Client: How does a binder grip a surface where prolines and aromatic rings lie among acidic side chains and an arginine? The oily groups favor burial, while the charges need water or a partner. That is the problem posed by this site on the biotin carboxyl carrier protein of bacterial acetyl-CoA carboxylase.

The target sequence is: MDIRKIKKLIEMLEASGIAELEITEGEESVRISRYGQTPPMPAMPYPPQAYNLAPPPAASAPAAEAAPASKPAPDGKIIRSPMVGTFYNAPAPDADPFVKLGDDIKAGDTVCIIEAMKMFNRIEADFGGKIVEILVENGQPVEYDEPLFVVK

The starting nanobody is: QVQLQESGGGLVQAGGSLRLSCAASGRISAIYLMGWYRQAPGKERELVATIDAYGPTDYADSVRGRFTIARDNAKNTVYLQMNSLNPEDTAVYYCNADLWDSESKGFDEYWGQGTQVTVSS

Predicted structure:
Amino acid sequence: MDIRKIKKLIEMLEASGIAELEITEGEESVRISRYGQTPPMPAMPYPPQAYNLAPPPAASAPAAEAAPASKPAPDGKIIRSPMVGTFYNAPAPDADPFVKLGDDIKAGDTVCIIEAMKMFNRIEADFGGKIVEILVENGQPVEYDEPLFVVK
Amino acid sequence: QVQLQESGGGLVQAGGSLRLSCAASGRISAIYLMGWYRQAPGKERELVATIDAYGPTDYADSVRGRFTIARDNAKNTVYLQMNSLNPEDTAVYYCNADLWDSESKGFDEYWGQGTQVTVSS
Repeated sequence: MDIRKIKKLIEMLEASGIAELEITEGEESVRISRYGQTPPMPAMPYPPQAYNLAPPPAASAPAAEAAPASKPAPDGKIIRSPMVGTFYNAPAPDADPFVKLGDDIKAGDTVCIIEAMKMFNRIEADFGGKIVEILVENGQPVEYDEPLFVVK
Repeated sequence: QVQLQESGGGLVQAGGSLRLSCAASGRISAIYLMGWYRQAPGKERELVATIDAYGPTDYADSVRGRFTIARDNAKNTVYLQMNSLNPEDTAVYYCNADLWDSESKGFDEYWGQGTQVTVSS
């Protein structure tokens, strides 16, 4: 497939408002999509993406359902991370978690550890209540001010 | 009830070595932090070394490179290997542990009785 032909196809796709174009020429096939999930084409130095191509047709018609895609808005008070690091839910690798869903906590109770720069920081609740959601998993990287727990 | 028992102290000549041990016994939910402090006559108790449950260690500047802290999880024991000792290391050495108690949902701090280390010139 000539690169000049591919460029022209991209221009036609943009001008016509077509969401997806697929052309097969002999043994070669080209598919171009404007919407939905695109393969990770920018900065792709790796050859093994063939197995992890998202099926663009399945993602091309999600009618505005993606507004709160991964998590609903929290209902209650939020315990947030005071630092960038790695979330740990237990005082030691082989120990039970500090808190579980449904536990009652008080201000000053330790709820997790955030590891930053080889320092393990105990995170205490600023307020009391009942743990109704745990928003992060053990070993998950967290950002400054990232929600960790929902407390009512 | 948790107890910390130190051992391995004593008299040693300058340039010598000692190995301190601290064993934790009793009802232990989890050991979060263990370490060693020391107190020389007329001085305040100072941190010597700590070892975190997840692995990180920290040392006072005066002992860095000479002392090594290690832990044995199976025995709930922490060790302090002290090399290249000098008379300024003479002190009572205290084991310290910060333990998680799952029933109270809090940390409790424990201290050992202390073990004397004396370094003669």

Consultant: All structures and binding effects here come from computation, with nothing measured. Numbering runs sequentially along each chain, without an antibody scheme.

The nanobody starts with its three binding loops engaged. In CDR1, A30 touches target P91, and Y32 lies against target I113 and R122. In CDR2, A53 and Y54 meet the target loop around A92, while D52 and P56 touch target F120. In CDR3, W100 and F107 rest on the patch around target F98, and the binder's D98 and K105 form salt bridges with target R122 and D103, respectively.

Client: Is W100Y, in CDR3, expected to increase affinity for the target?

Consultant: No, essentially no change is expected, so the starting design remains the running best. Tyrosine keeps tryptophan's contacts with target P91 and F98 but loses T110. Meanwhile, binder K105 gains a backbone-to-backbone hydrogen bond with that threonine, which may offset the loss.

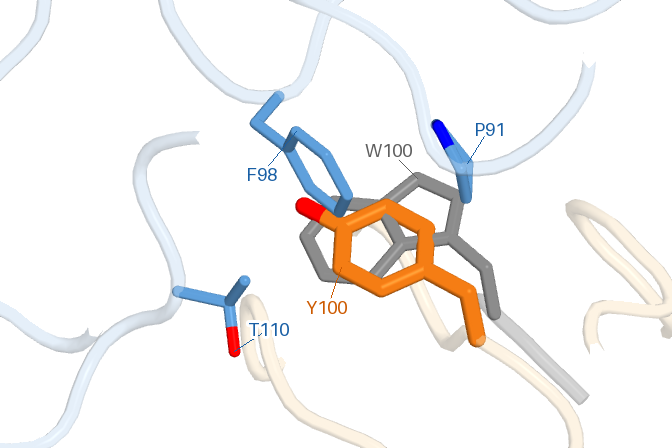
W100Y beside target P91, F98 and T110, with the old side chain gray, the new one orange and the target's residues blue. These views use one predicted model apiece and draw its polar contacts as dashes; the text counts only contacts that most of the models share.

Client: Is predicted binding enhanced by the F107L variant, in the same loop?

Consultant: No, it is greatly diminished. The phenylalanine sits against target P91, F98, T110 and R122, whereas the leucine variant cannot be placed reliably. Leucine is also hydrophobic, so the flat ring's shape and reach may be what matters.

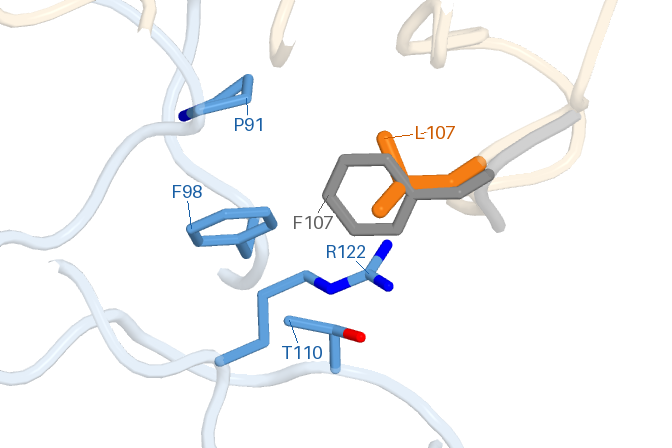
F107L laid onto the earlier design's pose, with target P91, F98, T110 and R122.

Client: Would Y54H, in CDR2, be expected to bind any differently from the running best?

Consultant: Yes, more weakly, by prediction. The tyrosine nestles among target Y88, P91, A92, P93 and F120 and hydrogen-bonds to the backbone of target A90. Histidine's placement is uncertain, but a smaller, more polar ring probably fills this largely nonpolar space less well.

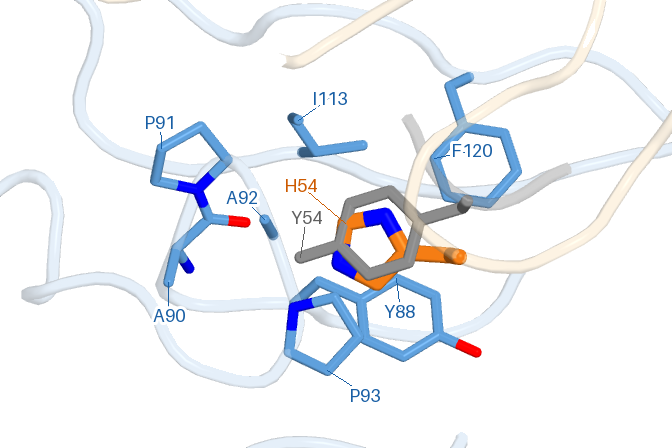
Y54H amid target Y88, A90 through P93, I113 and F120.

Client: Does Y54F+K105T reduce the binder's predicted hold on the target?

Consultant: Yes, the computed hold is sharply reduced. Phenylalanine lacks the hydroxyl that tyrosine can offer the backbone of target A90, and threonine lacks lysine's charge for pairing with target D103. No dependable structure emerges, and either edit or both could be responsible.

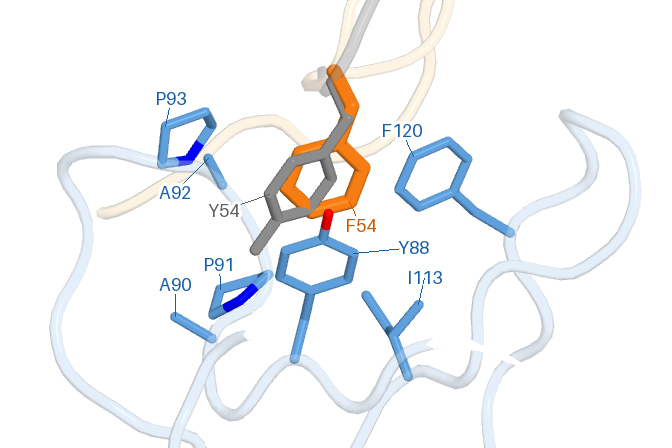
Y54F laid onto the earlier design's pose, near target Y88, A90 through P93 and F120.

Client: Does K105Y strengthen the modelled hold?

Consultant: No, modelled binding gets weaker. Where the tyrosine would settle is unclear, but a neutral ring cannot reproduce lysine's salt bridge with target D103. This single edit suggests that positive charge is useful at this spot in CDR3.

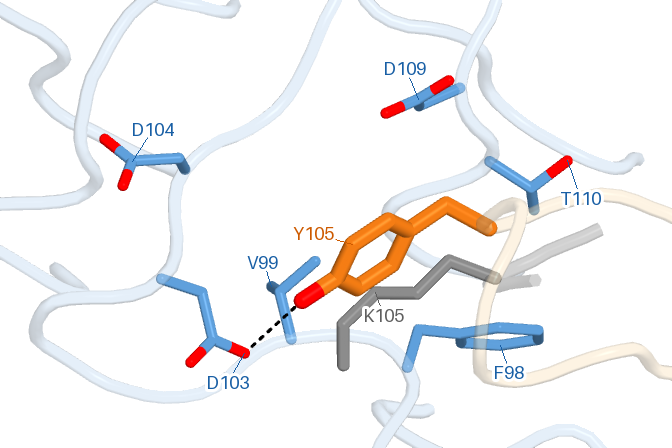
K105Y with target F98, V99, D103, D104, D109 and T110.

Client: If the binder carried I31M+D98Y, would its predicted binding get stronger?

Consultant: No, it is predicted to weaken instead. I31, in CDR1, only grazes target A92, while binder D98 pairs with target R122. Losing that charge pair is the likelier cause, though the edits come together and their new contacts are unresolved.

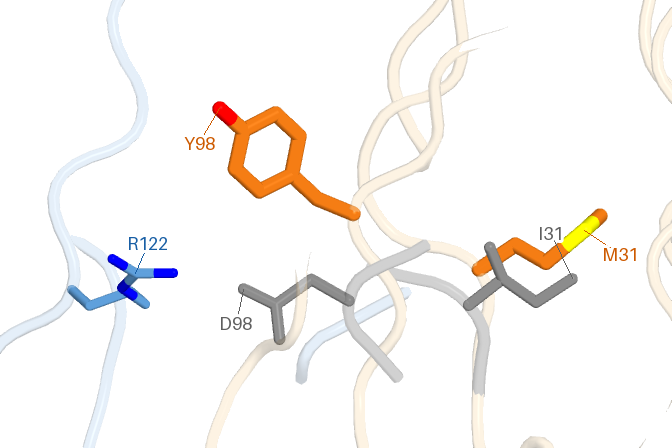
I31M+D98Y, with target R122 drawn.

Client: Is Y54I expected to raise affinity?

Consultant: No, a large decrease is expected. The variant has no trustworthy pose, but branched isoleucine offers neither a ring to lay against target P91, P93 and F120 nor a hydroxyl for the backbone of target A90. Hydrophobicity alone seems insufficient here.

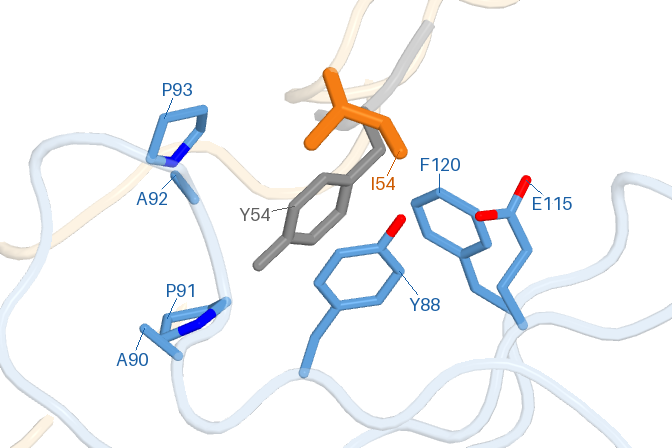
Y54I among target Y88, A90 through P93, E115 and F120.

Client: Is computed binding enhanced by P56N+K105R, in CDR2 and CDR3?

Consultant: No, it is essentially unaltered, and neither edit is kept. Arginine preserves the salt bridge with target D103, touches target D109 and hydrogen-bonds to the backbone of target D104, while its own backbone bonds with that of target T110. However, asparagine only brushes target F120, where proline sat snugly, and binder Y54 loses contact with target Y88. The gains and losses may cancel.

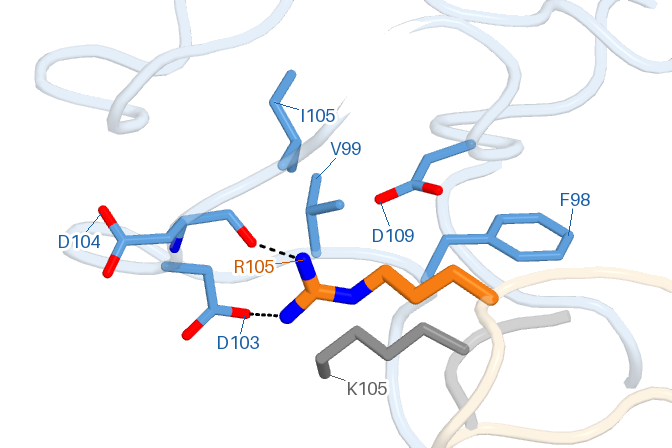
K105R beside target F98, V99, D103, D104, I105 and D109.

Client: Would D98A+W100P leave predicted binding any different from the running best?

Consultant: Yes, it is predicted to be far weaker, with no settled arrangement for the complex. Alanine gives up the salt bridge to target R122, and proline removes the large ring that covers target P91, F98 and T110. Proline might also distort the CDR3 backbone, but these effects cannot be separated.

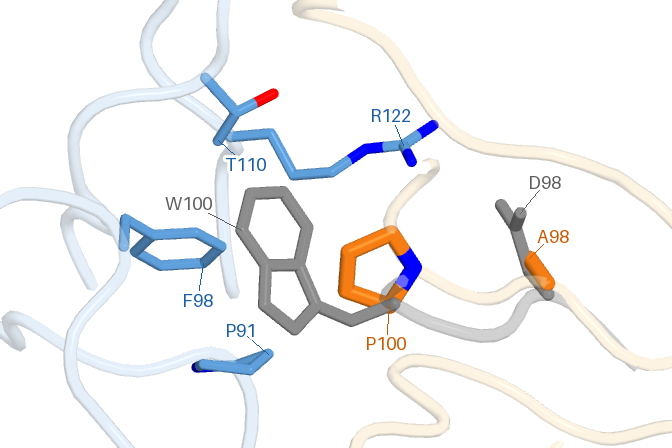
D98A+W100P laid onto the earlier design's pose, with target P91, F98, T110 and R122.

Client: Does A30V+K105R, in CDR1 and CDR3, loosen the modelled hold?

Consultant: No, the modelled hold becomes firmer, and this variant is the new running best. Valine keeps alanine's contact with target P91 and extends to target A95. Where lysine paired only with target D103, arginine also bridges to target D109 and makes hydrogen bonds to the target backbone at D104 and T110, the latter through its own backbone. Binder F107 slips off target P91.

Arginine's broad charged group plausibly suits this cluster of aspartates. Still, K105R brings no net gain alongside P56N, and neither of the present edits appears alone, so the credit belongs to the pair.

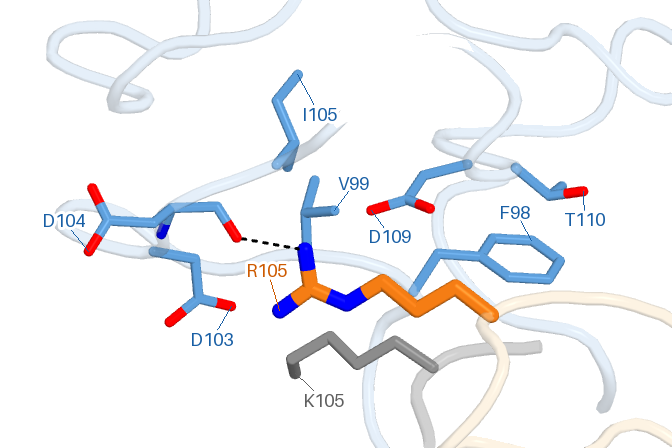
K105R near target D103, D104, D109 and T110.

Client: With A30V+K105R carried forward, does F107L strengthen the predicted hold?

Consultant: No, predicted binding gets much weaker. Phenylalanine still lies against target F98, T110 and R122 in the running best, and leucine finds no reliable position. The ring's value apparently goes beyond its earlier contact with target P91.

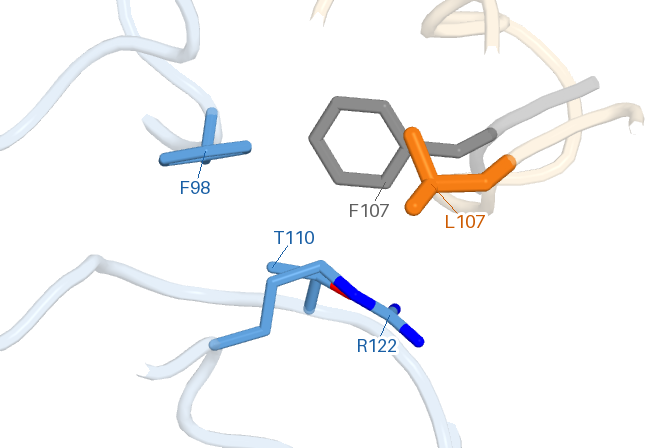
F107L next to target F98, T110 and R122.

Client: If the binder carried D52R, in CDR2, would its computed binding get stronger?

Consultant: Yes, it is computed to get stronger, so D52R joins the running best. Aspartate touches target F120, yet arginine has no lasting contact with the target. Binder Y54 gains packing against target A90 and I113, while binder Y32 loses target P91 and binder P56 loses target F120. CDR2 may settle differently around its tyrosine, but the contacts do not clearly explain the gain.

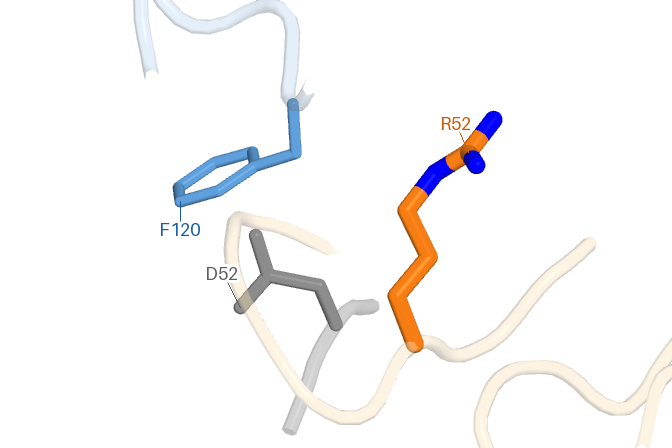
D52R shown with target F120.

Client: On that background, is F107Y expected to increase affinity?

Consultant: No, a steep decrease is expected. Tyrosine retains the ring that meets target F98, T110 and R122 and adds only a hydroxyl. That group may be crowded, or buried without a partner, although the variant's structure is too uncertain to tell.

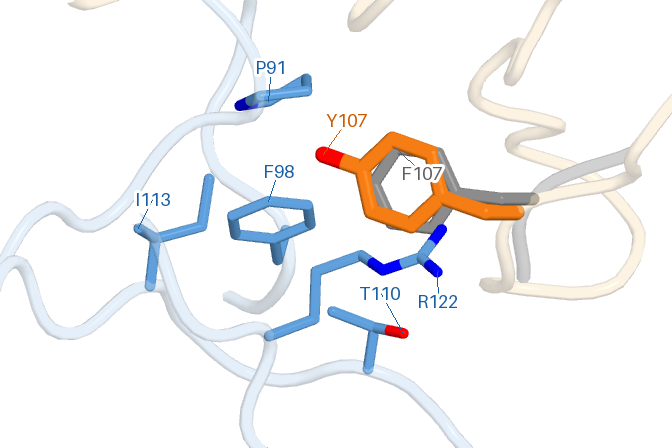
F107Y among target P91, F98, T110, I113 and R122.

Client: Is modelled binding enhanced by F107L now that D52R is present?

Consultant: No, it is again severely diminished. Leucine has no well-defined placement to replace the ring's packing on target F98, T110 and R122. The change in CDR2 does not seem to relieve the dependence on this CDR3 phenylalanine.

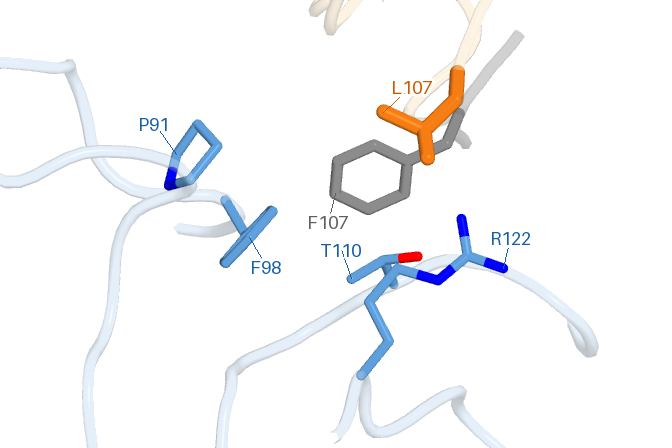
F107L alongside target P91, F98, T110 and R122.

Client: Would W100Y be predicted to bind any differently from the current running best?

Consultant: Yes, more strongly, according to the prediction, and the edit is carried forward. As before, tyrosine keeps target P91 and F98 and gives up T110. This time binder R105 gains a hydrogen bond to the backbone of target F98, losing its packing against target D103 but keeping the salt bridge. Binder V30 leaves target A95, and binder Y54 no longer packs against target A90.

The same edit is neutral in the starting design, so its benefit seems to depend on the intervening edits. Perhaps the smaller ring lets binder R105 settle closer to the target backbone.

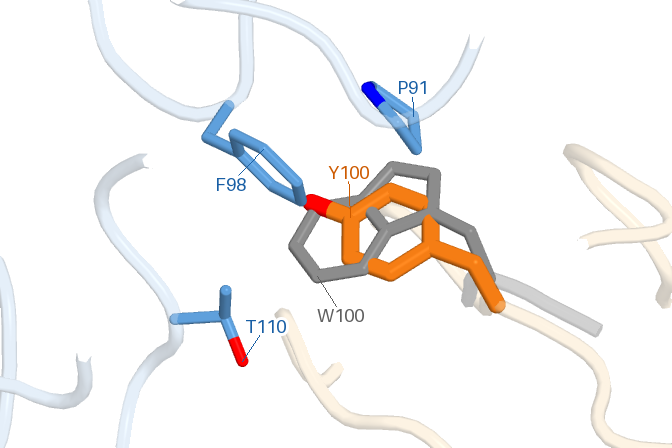
W100Y with target P91, F98 and T110.

Client: Does I28V, in CDR1, reduce the computed hold?

Consultant: No, the computed hold is about the same, and the running best keeps isoleucine. Neither side chain makes a persistent contact with the target, which probably explains why trimming one carbon matters so little.

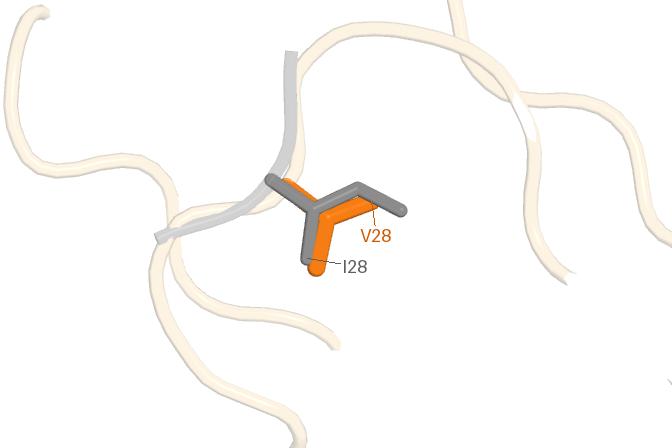
I28V, with no target residue close enough to be drawn.

Client: Does F107L strengthen predicted binding with binder Y100 in place?

Consultant: No, predicted binding gets far weaker. The ring that rests on target F98, T110 and R122 is gone, and leucine's contacts cannot be assigned. Tyrosine elsewhere in the loop does not appear to compensate.

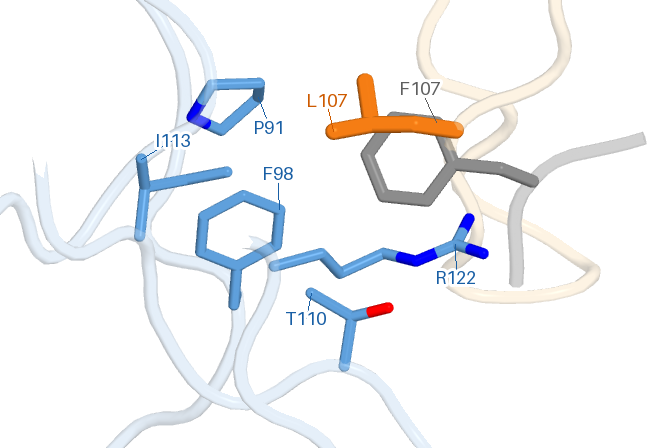
F107L amid target P91, F98, T110, I113 and R122.

Client: If the binder carried S104R+F107L, both in CDR3, would its modelled binding get stronger?

Consultant: No, it is expected to weaken greatly instead. Binder S104 only skims target D109. An arginine could in principle pair with that aspartate, but no credible pose supports this. Losing the ring from target F98, T110 and R122 could account for the whole drop, as F107L alone suggests, so the effect of S104R itself is unknown.

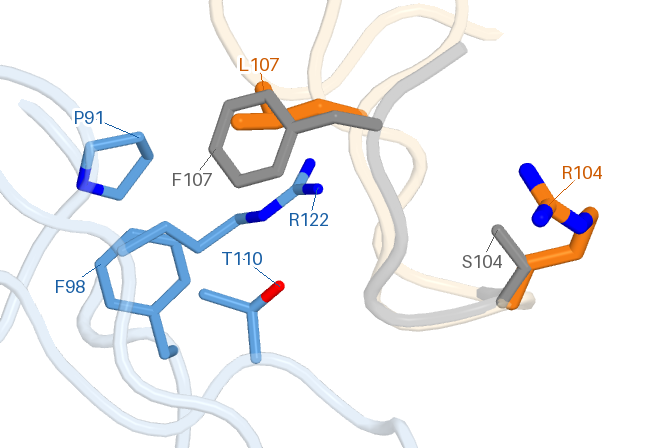
S104R+F107L, with target P91, F98, T110 and R122 drawn.

Client: Which design comes out best overall?

Consultant: The one carrying A30V+D52R+W100Y+K105R. It is predicted to bind far better than the starting design, with moderate confidence in the modelled interface.

Its sequence is: QVQLQESGGGLVQAGGSLRLSCAASGRISVIYLMGWYRQAPGKERELVATIRAYGPTDYADSVRGRFTIARDNAKNTVYLQMNSLNPEDTAVYYCNADLYDSESRGFDEYWGQGTQVTVSS

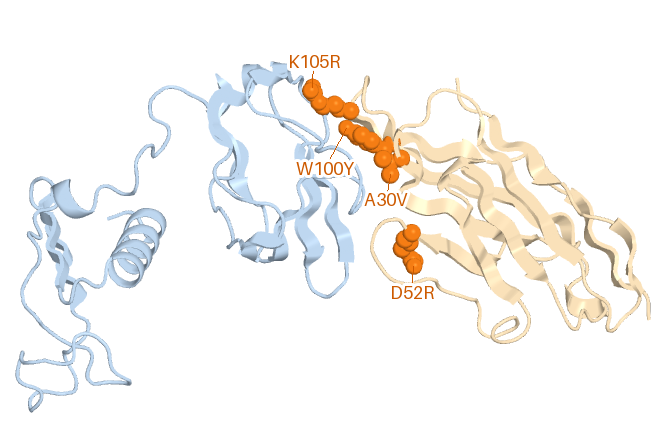
The whole final complex, with the target pale blue, the binder pale orange and the side chains of A30V+D52R+W100Y+K105R as orange spheres.

Client: So what does this target want from a binder?

Consultant: The predictions favor particular aromatic rings flanked by complementary charges. At binder position 54, they favor tyrosine, whose ring lies among target Y88, P91, P93 and F120 and which hydrogen-bonds to the backbone of target A90. At binder position 107, they favor phenylalanine against target F98, T110 and R122. Binder Y100 covers target P91 and F98, and is preferred over tryptophan once the other retained edits are present. Binder Y32 and A53 also stay in contact, though no variant probes them.

For the charges, the predictions favor a positive side chain at binder position 105, facing target D103 and D109, and probably aspartate at binder position 98, facing target R122. The benefit of binder R105 appears only together with V30, which rests on target P91. Arginine is also favored at binder position 52, apparently indirectly.

They disfavor leucine or tyrosine at binder position 107, histidine or isoleucine at 54, and tyrosine at 105. Y54F, W100P and the removal of binder D98 also deserve caution, though each appears only in a variant with another edit.